# Fitting a nanobody to GreA, one side chain at a time

The starting design is a nanobody modelled against GreA, a transcription elongation factor from Actinomycetota.

Target sequence: MSETPEATWLTQEAYDRLASELEYLLTVARQDIAKKIQEAREEGDLKENGGYHAAKEEQGKIEARAARLENILANAVVGEARESNGVVEQGTVIKLTMNGSEMEFLLGSAEIAEGSDIEVYSPDSPIGTAIMGAKVGDTVSFFAPNGKEREIKILEVKNFLG

Starting nanobody: QVQLQESGGGLVQAGGSLRLSCAASGSTFSIQEGTWYRQAPGKQREWVATMIGEIWEDYASSVEGRFTLSRDNAKNTVYLQMNSLKPEDTAVYYCNLWIRGREYWGQGTQVTVSS

Structure prediction before any mutation:
């Protein structure tokens, strides 16, 4: 049975940014596109009005984005990026080795990383679930479904300052 | 926004080869993890192979040595090369990708291996 949507971890800064975007979409953007739709209708009977259809498409994008933001913000868990205590958790940047190679990524969501090129892995992904709760210096096991064990060594955990 | 296009399935004789493709469109971000699953009629979906980044690949014992994962980052595509196919490899194959911290599923492609 589908549960309540998984909470989206956000920093306060990310939350405020998304809330401001939502307010803009629900007020300014909504009003502006409604005006464009009206103006397209008033120029009206040309060519089945390609400008009208483009404006309706844009309106749909505005409404879809607003709905997504409402859902994200309603389900957000807002927290400060904690001073790193060396524990892998949502909102931290992890450096680890796996199979002799290093990886570095934010454990979190794309919304937190907006504007950054950092790689983002979900806490729910295979690697995310394997390392959650580990500490710097730990070697944790990653189990493939075939039962093969691979080792991951946590090298560094630090706050993401987005 | 992101869409997966699976292709490359079909009918093949035992001992033959196929290459499945799973192409992601609508994102500029790299594929982070890719997994193939398969499901034969009346059976549970089973894991076939997984890649993580460009540093890790693992395979189910039933396909190890015969199936190989690869990727083309320019096309944002993951491949499953299936060699030495057997009738028991007959199934619908599903692609599962993680891109920018989100999970996506393909719709499945049929592979049928005749004896």

Numbering is sequential along each chain, with no antibody scheme. The binder's CDR1 and CDR3 loops meet a target stretch running roughly from Glu111 to Pro126. CDR2 lies against the target's strands, near Met98, Met103, Phe142 and Arg150, while the framework reaches its Pro145, Asn146 and Lys148.

Every structure here is computed, as is every verdict on whether binding rises, falls or holds. Each variant is built on and compared with the best design so far, called the template.

## The strands and the Tyr121 loop

Due to I55V, the predicted interaction is reinforced. Like isoleucine, the CDR2 valine touches the target's Ser101 and Met103 and makes a backbone hydrogen bond to Asn99. It loses touch with Met98 in this model, so the contacts do not explain the gain. This variant becomes the template.

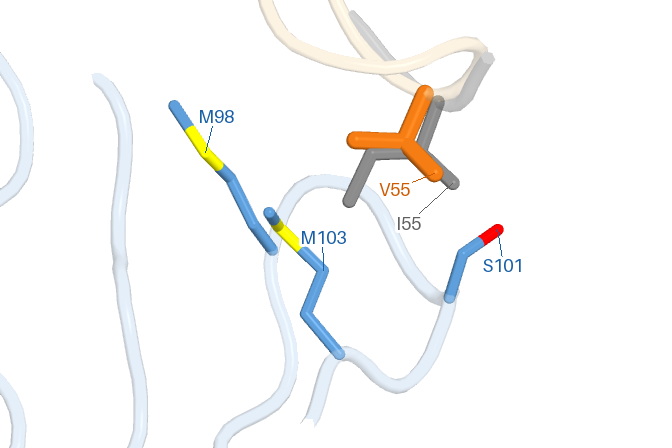
I55V beside the target's Met98, Ser101 and Met103, with the old side chain gray, the new one orange and target residues blue. These views use one predicted model apiece and draw its polar contacts as dashes; the text follows the consensus of the predictions, so the two can differ.

The Q32G variant is predicted to engage the target more strongly than the template does. In CDR1, glutamine hydrogen-bonds to the target's Glu119 and the backbone of Val120, and rests against Tyr121. Glycine trades all that for a backbone hydrogen bond to Tyr121, perhaps by letting the loop settle closer. The swap is carried forward.

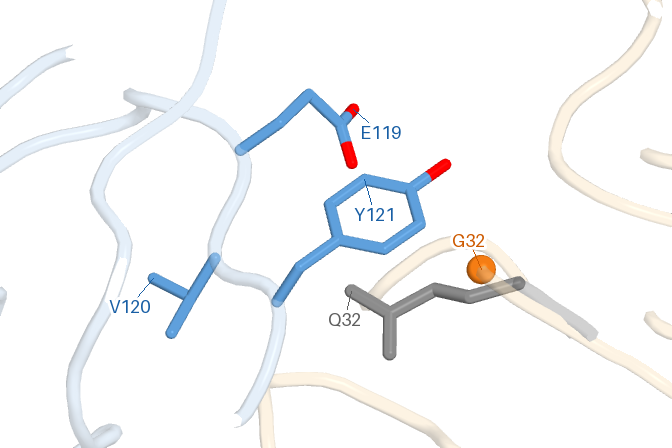
Q32G with the target's Glu119, Val120 and Tyr121.

V55Y makes no real difference to predicted complex formation. Tyrosine keeps the backbone bond to the target's Asn99 and the Ser101 contact, but misses Met98 and Met103, both of which valine touches in the current template. The ring seems tolerated without adding anything, and valine stays.

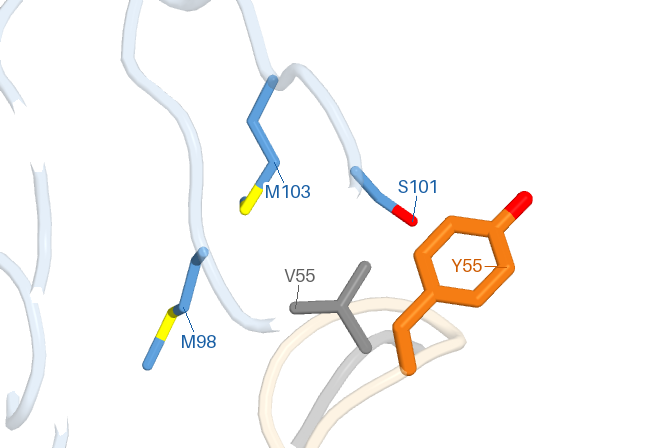
V55Y near the target's Met98, Ser101 and Met103.

With G32I installed, the nanobody is expected to be a far inferior binder. Isoleucine leans on the target's Tyr121, but the backbone hydrogen bond disappears, and the binder's Glu33 and Trp98 both lose the target's Pro126. A branched side chain may keep the loop from seating.

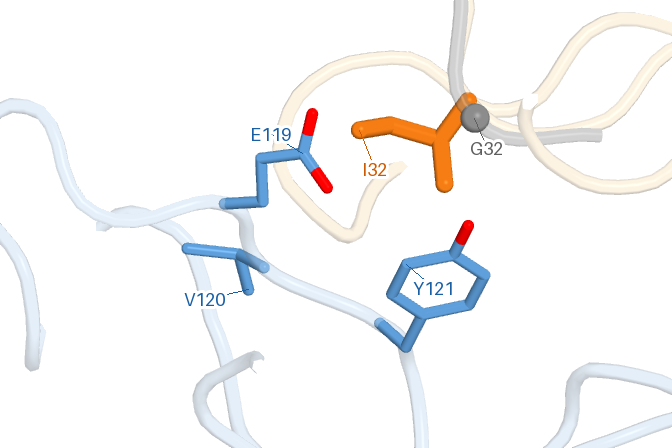
G32I beside the target's Glu119, Val120 and Tyr121.

After G32N, the model has the nanobody binding about as before. Asparagine preserves the backbone bond to the target's Tyr121, touches that residue and adds a hydrogen bond to Glu119. The backbone bond, which glycine and asparagine share, appears to matter more than side-chain contact. Glycine is retained.

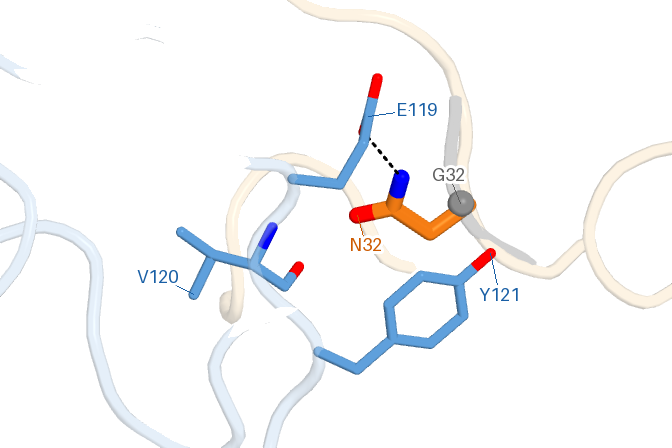
G32N with the target's Glu119, Val120 and Tyr121.

E33D leaves the binder's predicted hold looser. Glutamate lies against the target's Tyr121 and Pro126 and hydrogen-bonds to Ser125 and the backbone of Ile127. Aspartate, one carbon shorter, keeps only Tyr121, and the neighboring binder Gly32 loses its backbone bond. The same charge with less reach seems a poor fit.

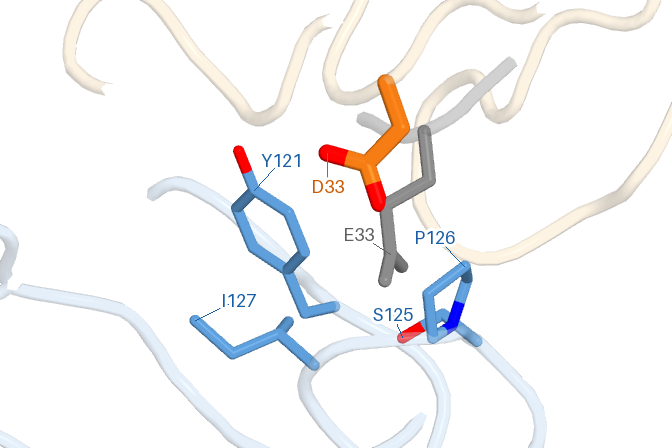
E33D among the target's Tyr121, Ser125, Pro126 and Ile127.

Due to W56V, the modelled interaction is undermined. The CDR2 tryptophan spans the target's Met98, Phe142, Ala144 and Arg150, whereas valine reaches only Met98 and Arg150. It is probably too small to cover this largely nonpolar patch.

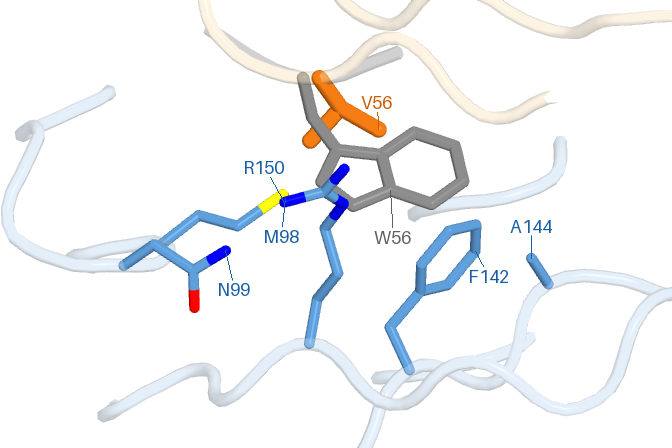
W56V facing the target's Met98, Phe142, Ala144 and Arg150.

The variant combining E33I and W56Y is predicted to engage the target more strongly than the template does. Isoleucine gives up glutamate's hydrogen bonds but still packs against the target's Tyr121 and Pro126, both ring-bearing partners for a nonpolar side chain. Tyrosine keeps an aromatic ring against Met98, Phe142 and Arg150, letting go of Ala144. Neither swap is tested alone, so the credit belongs to the pair, and both enter the template.

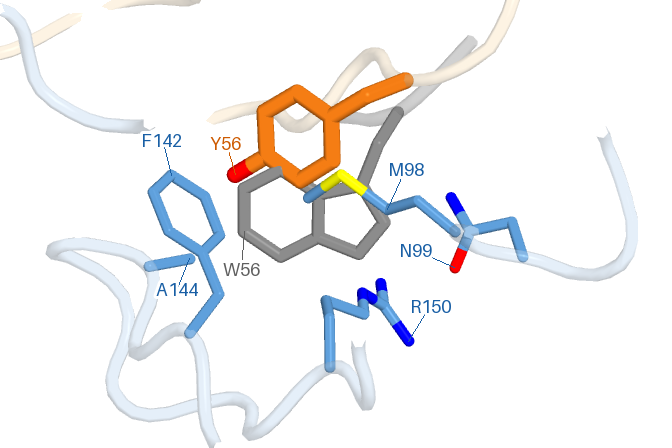
W56Y facing the target's Met98, Phe142, Ala144 and Arg150.

## CDR3 and the flanks of CDR2

R100M brings a predicted loss in complex formation. The CDR3 arginine touches the target's Ala110 and Val120 and hydrogen-bonds to the backbone at Ala113, Ser116 and Ile118. Methionine merely rests on Glu119 and Val120. It is long too, but cannot donate hydrogen bonds to backbone carbonyls, which likely explains the drop.

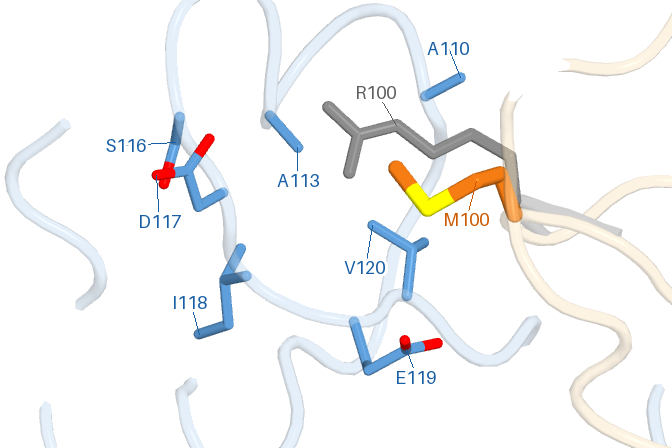
R100M with the target's Ala113, Ser116, Ile118, Glu119 and Val120.

With D58M and Y59G installed, the computed result is a much weaker binder. Methionine touches the target's Phe142 and Ala144 but forfeits aspartate's salt bridge to Arg150. Glycine preserves position 59's backbone bond to the target's Asn146, though the binder's Trp47 loses contact with that residue. The missing charge pair and a floppier backbone could each contribute.

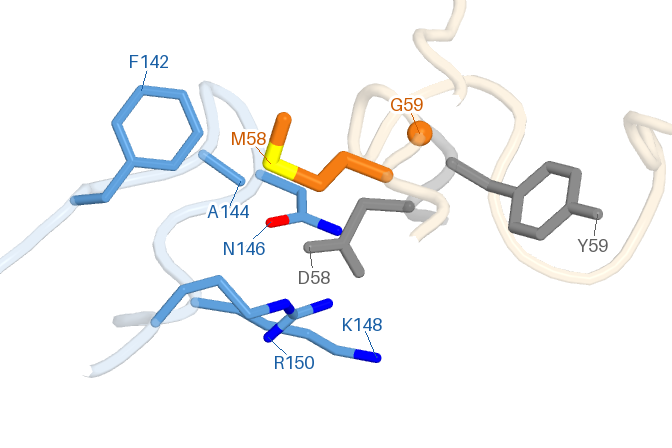
D58M and Y59G near the target's Phe142, Ala144, Asn146 and Arg150.

After G101A and R102V, the nanobody is expected to bind much as before. Alanine exchanges glycine's backbone-to-backbone bond with the target's Val120 for packing against Val120, Tyr121 and Ser122. Valine removes a positive charge that sits near the target's Arg68 in the template, but finds no steady partner. The effects may be small or may cancel, and neither swap is kept.

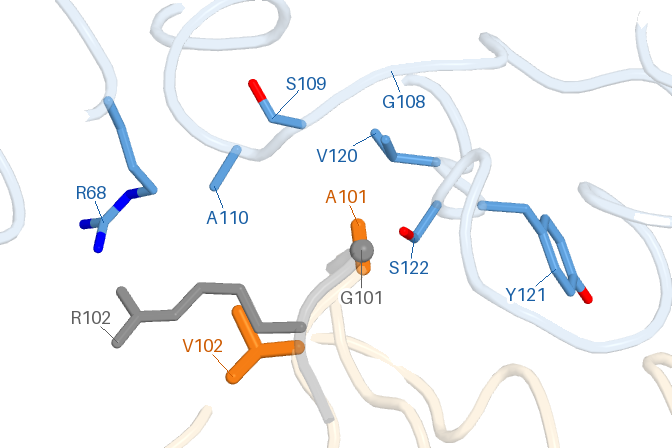
G101A and R102V with the target's Arg68, Val120, Tyr121 and Ser122.

Together, G53Y and Y56L leave the predicted hold far looser. The binder's Gly53 makes a backbone hydrogen bond to the target's Tyr121, which the incoming tyrosine only grazes. Leucine at 56 still meets the target's Met98, Phe142 and Arg150. That casts suspicion on position 53, though this pair cannot settle it.

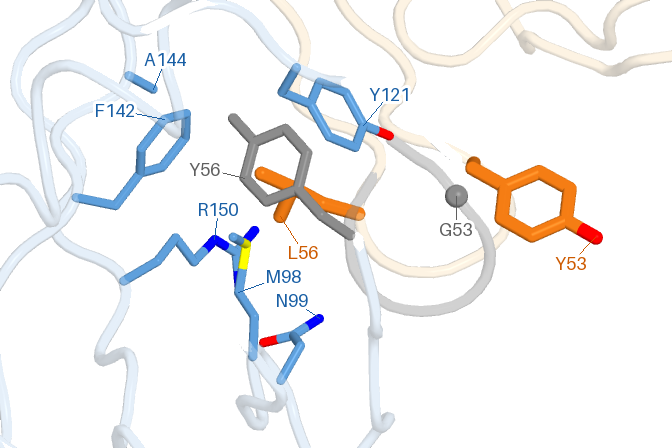
G53Y and Y56L near the target's Met98, Tyr121, Phe142 and Arg150.

Due to G53M alone, the predicted interaction is severely undermined. Methionine reaches the target's Met103, Glu119 and Tyr121, yet the backbone bond is again gone. The binder's Ile52 also loses the target's Ile127, and its Trp98 loses Ser122. Bulk here seems to disturb the fit by more than the new contacts repay.

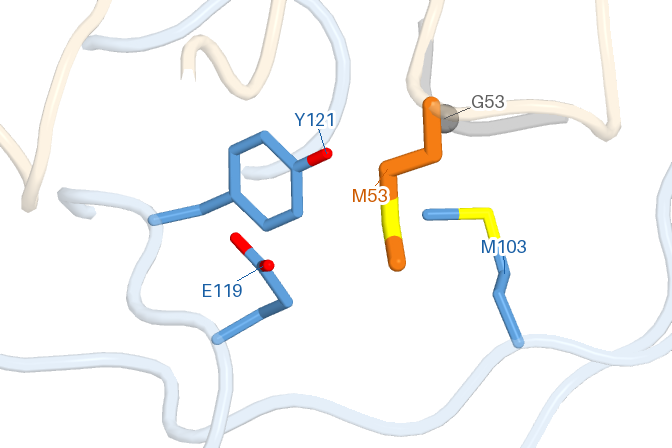
G53M among the target's Met103, Glu119 and Tyr121.

In the model, the R102D variant engages the target about as strongly as the template does. Reversing the charge removes the potential repulsion with the target's Arg68, but aspartate forms no salt bridge and just brushes Ala110. Position 102 appears to contribute little, and arginine stays.

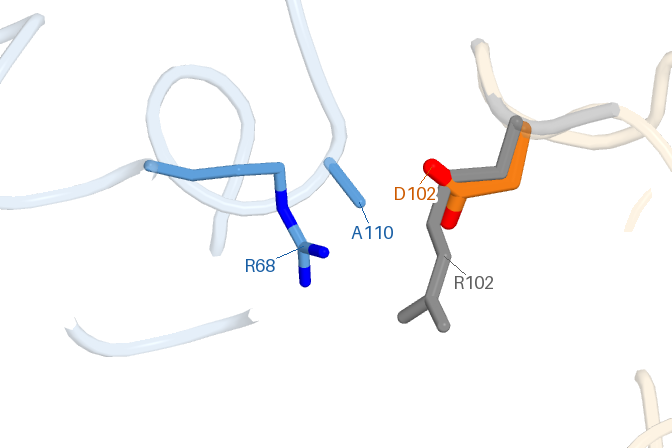
R102D with the target's Arg68 and Ala110.

## Across the three loops

I33V with V55R brings a large predicted loss in complex formation. No reliable pose emerges, so there are no new contacts to read. Valine shortens the side chain lying on the target's Tyr121 and Pro126, while arginine puts a charge where the template meets Met98 and Met103. Either could be responsible.

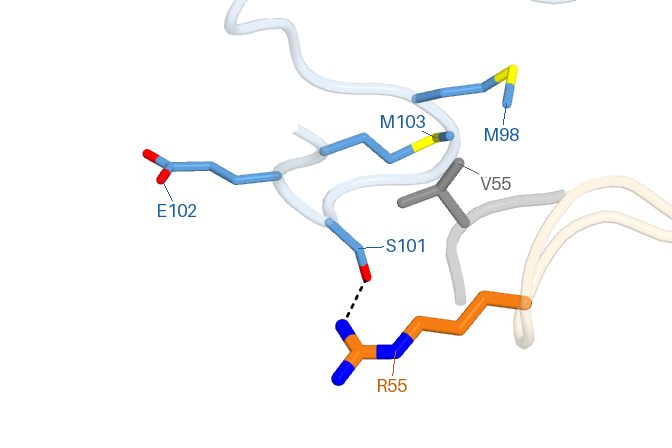
V55R near the target's Met98, Ser101, Glu102 and Met103.

With G101K installed, the nanobody is predicted to be a far poorer binder. The model cannot place it with confidence. Glycine's backbone bond to the target's Val120 implies a close approach, which may leave room for alanine but not for a long, charged lysine.

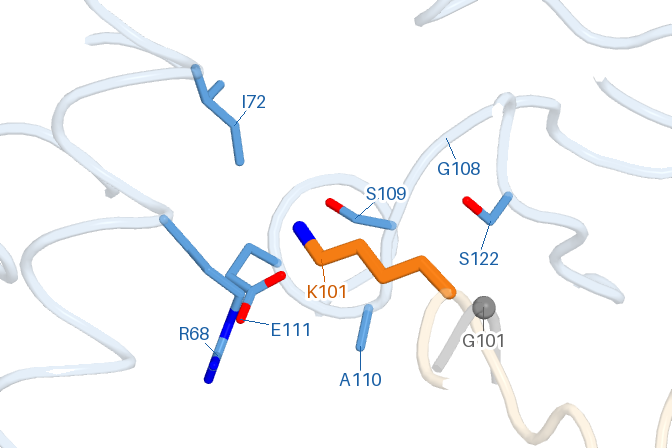
G101K laid onto the template's pose, near the target's Arg68, Ala110, Glu111 and Ser122.

After Y56L and R100T, binding is expected to be much looser. The pose shifts, with leucine missing the target's Phe142 and threonine touching only Ser122 in place of arginine's hydrogen-bond network. The binder's Gly32 and Ile33 also lose the target's Tyr121. Losing Arg100 fits the earlier methionine result, but leucine's share remains unknown.

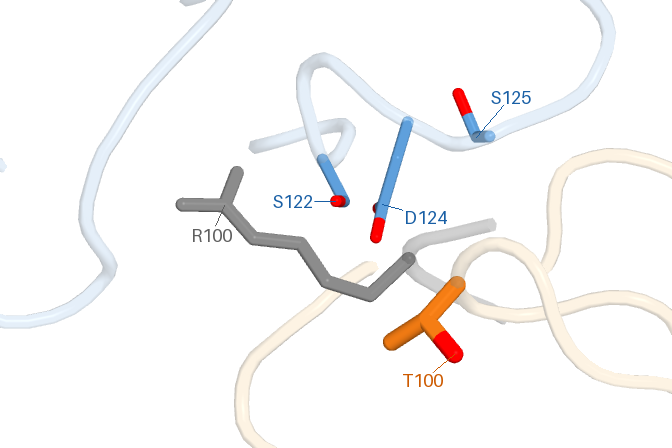
R100T with the target's Ser122, Asp124 and Ser125, the template laid onto the variant's pose.

G32F leaves the predicted hold far looser. No trustworthy pose is found. A rigid ring plausibly blocks the approach that lets glycine or asparagine bond through the backbone to the target's Tyr121.

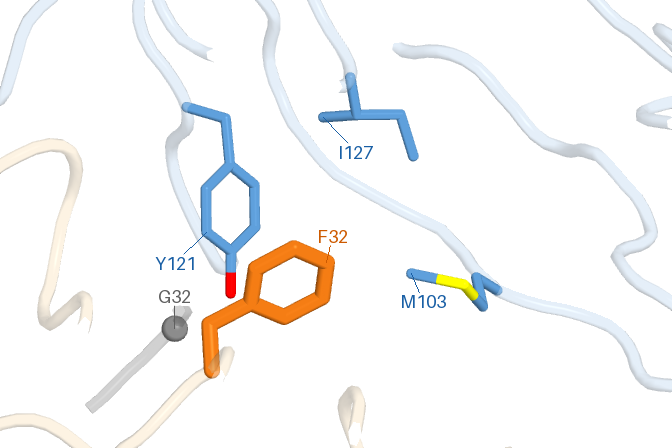
G32F near the target's Met103, Tyr121 and Ile127.

## What GreA asks of a binder

The best design overall carries Q32G, E33I, I55V and W56Y. It is predicted to bind far better than the starting nanobody, with a confidently modelled interface.

Final sequence: QVQLQESGGGLVQAGGSLRLSCAASGSTFSIGIGTWYRQAPGKQREWVATMIGEVYEDYASSVEGRFTLSRDNAKNTVYLQMNSLKPEDTAVYYCNLWIRGREYWGQGTQVTVSS

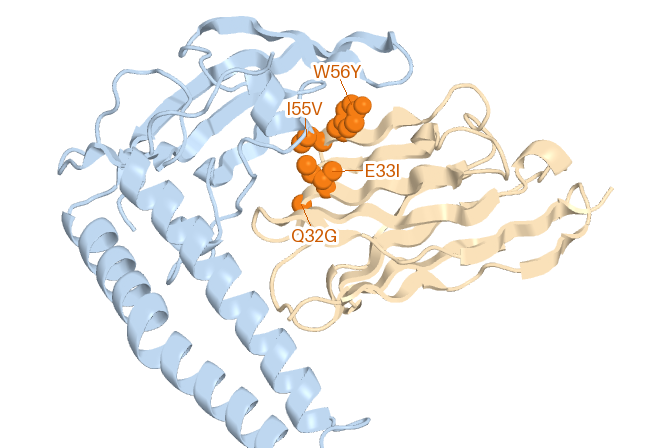
The whole final complex, with the target pale blue, the binder pale orange and side chains that differ from the start as orange spheres.

The predictions favor a close backbone approach to the target's Val120 and Tyr121. On the binder, that means glycine or asparagine at 32, glycine at 53, and glycine or possibly alanine at 101. They argue against isoleucine or phenylalanine at 32, bulk at 53 and lysine at 101.

For packing, they favor binder Ile33 against the target's Tyr121 and Pro126, paired with an aromatic Tyr56 over Met98 and Phe142. Shortening to Asp33 or Val56 is disfavored. Valine suits position 55, where tyrosine is also tolerated.

Among charged residues, the models favor keeping binder Arg100 for its bonds to the target backbone and, less certainly, Asp58 opposite the target's Arg150, while position 102 accepts either charge. The binder's Trp47, Ile52 and Trp98 also line the interface, but no variant tests them.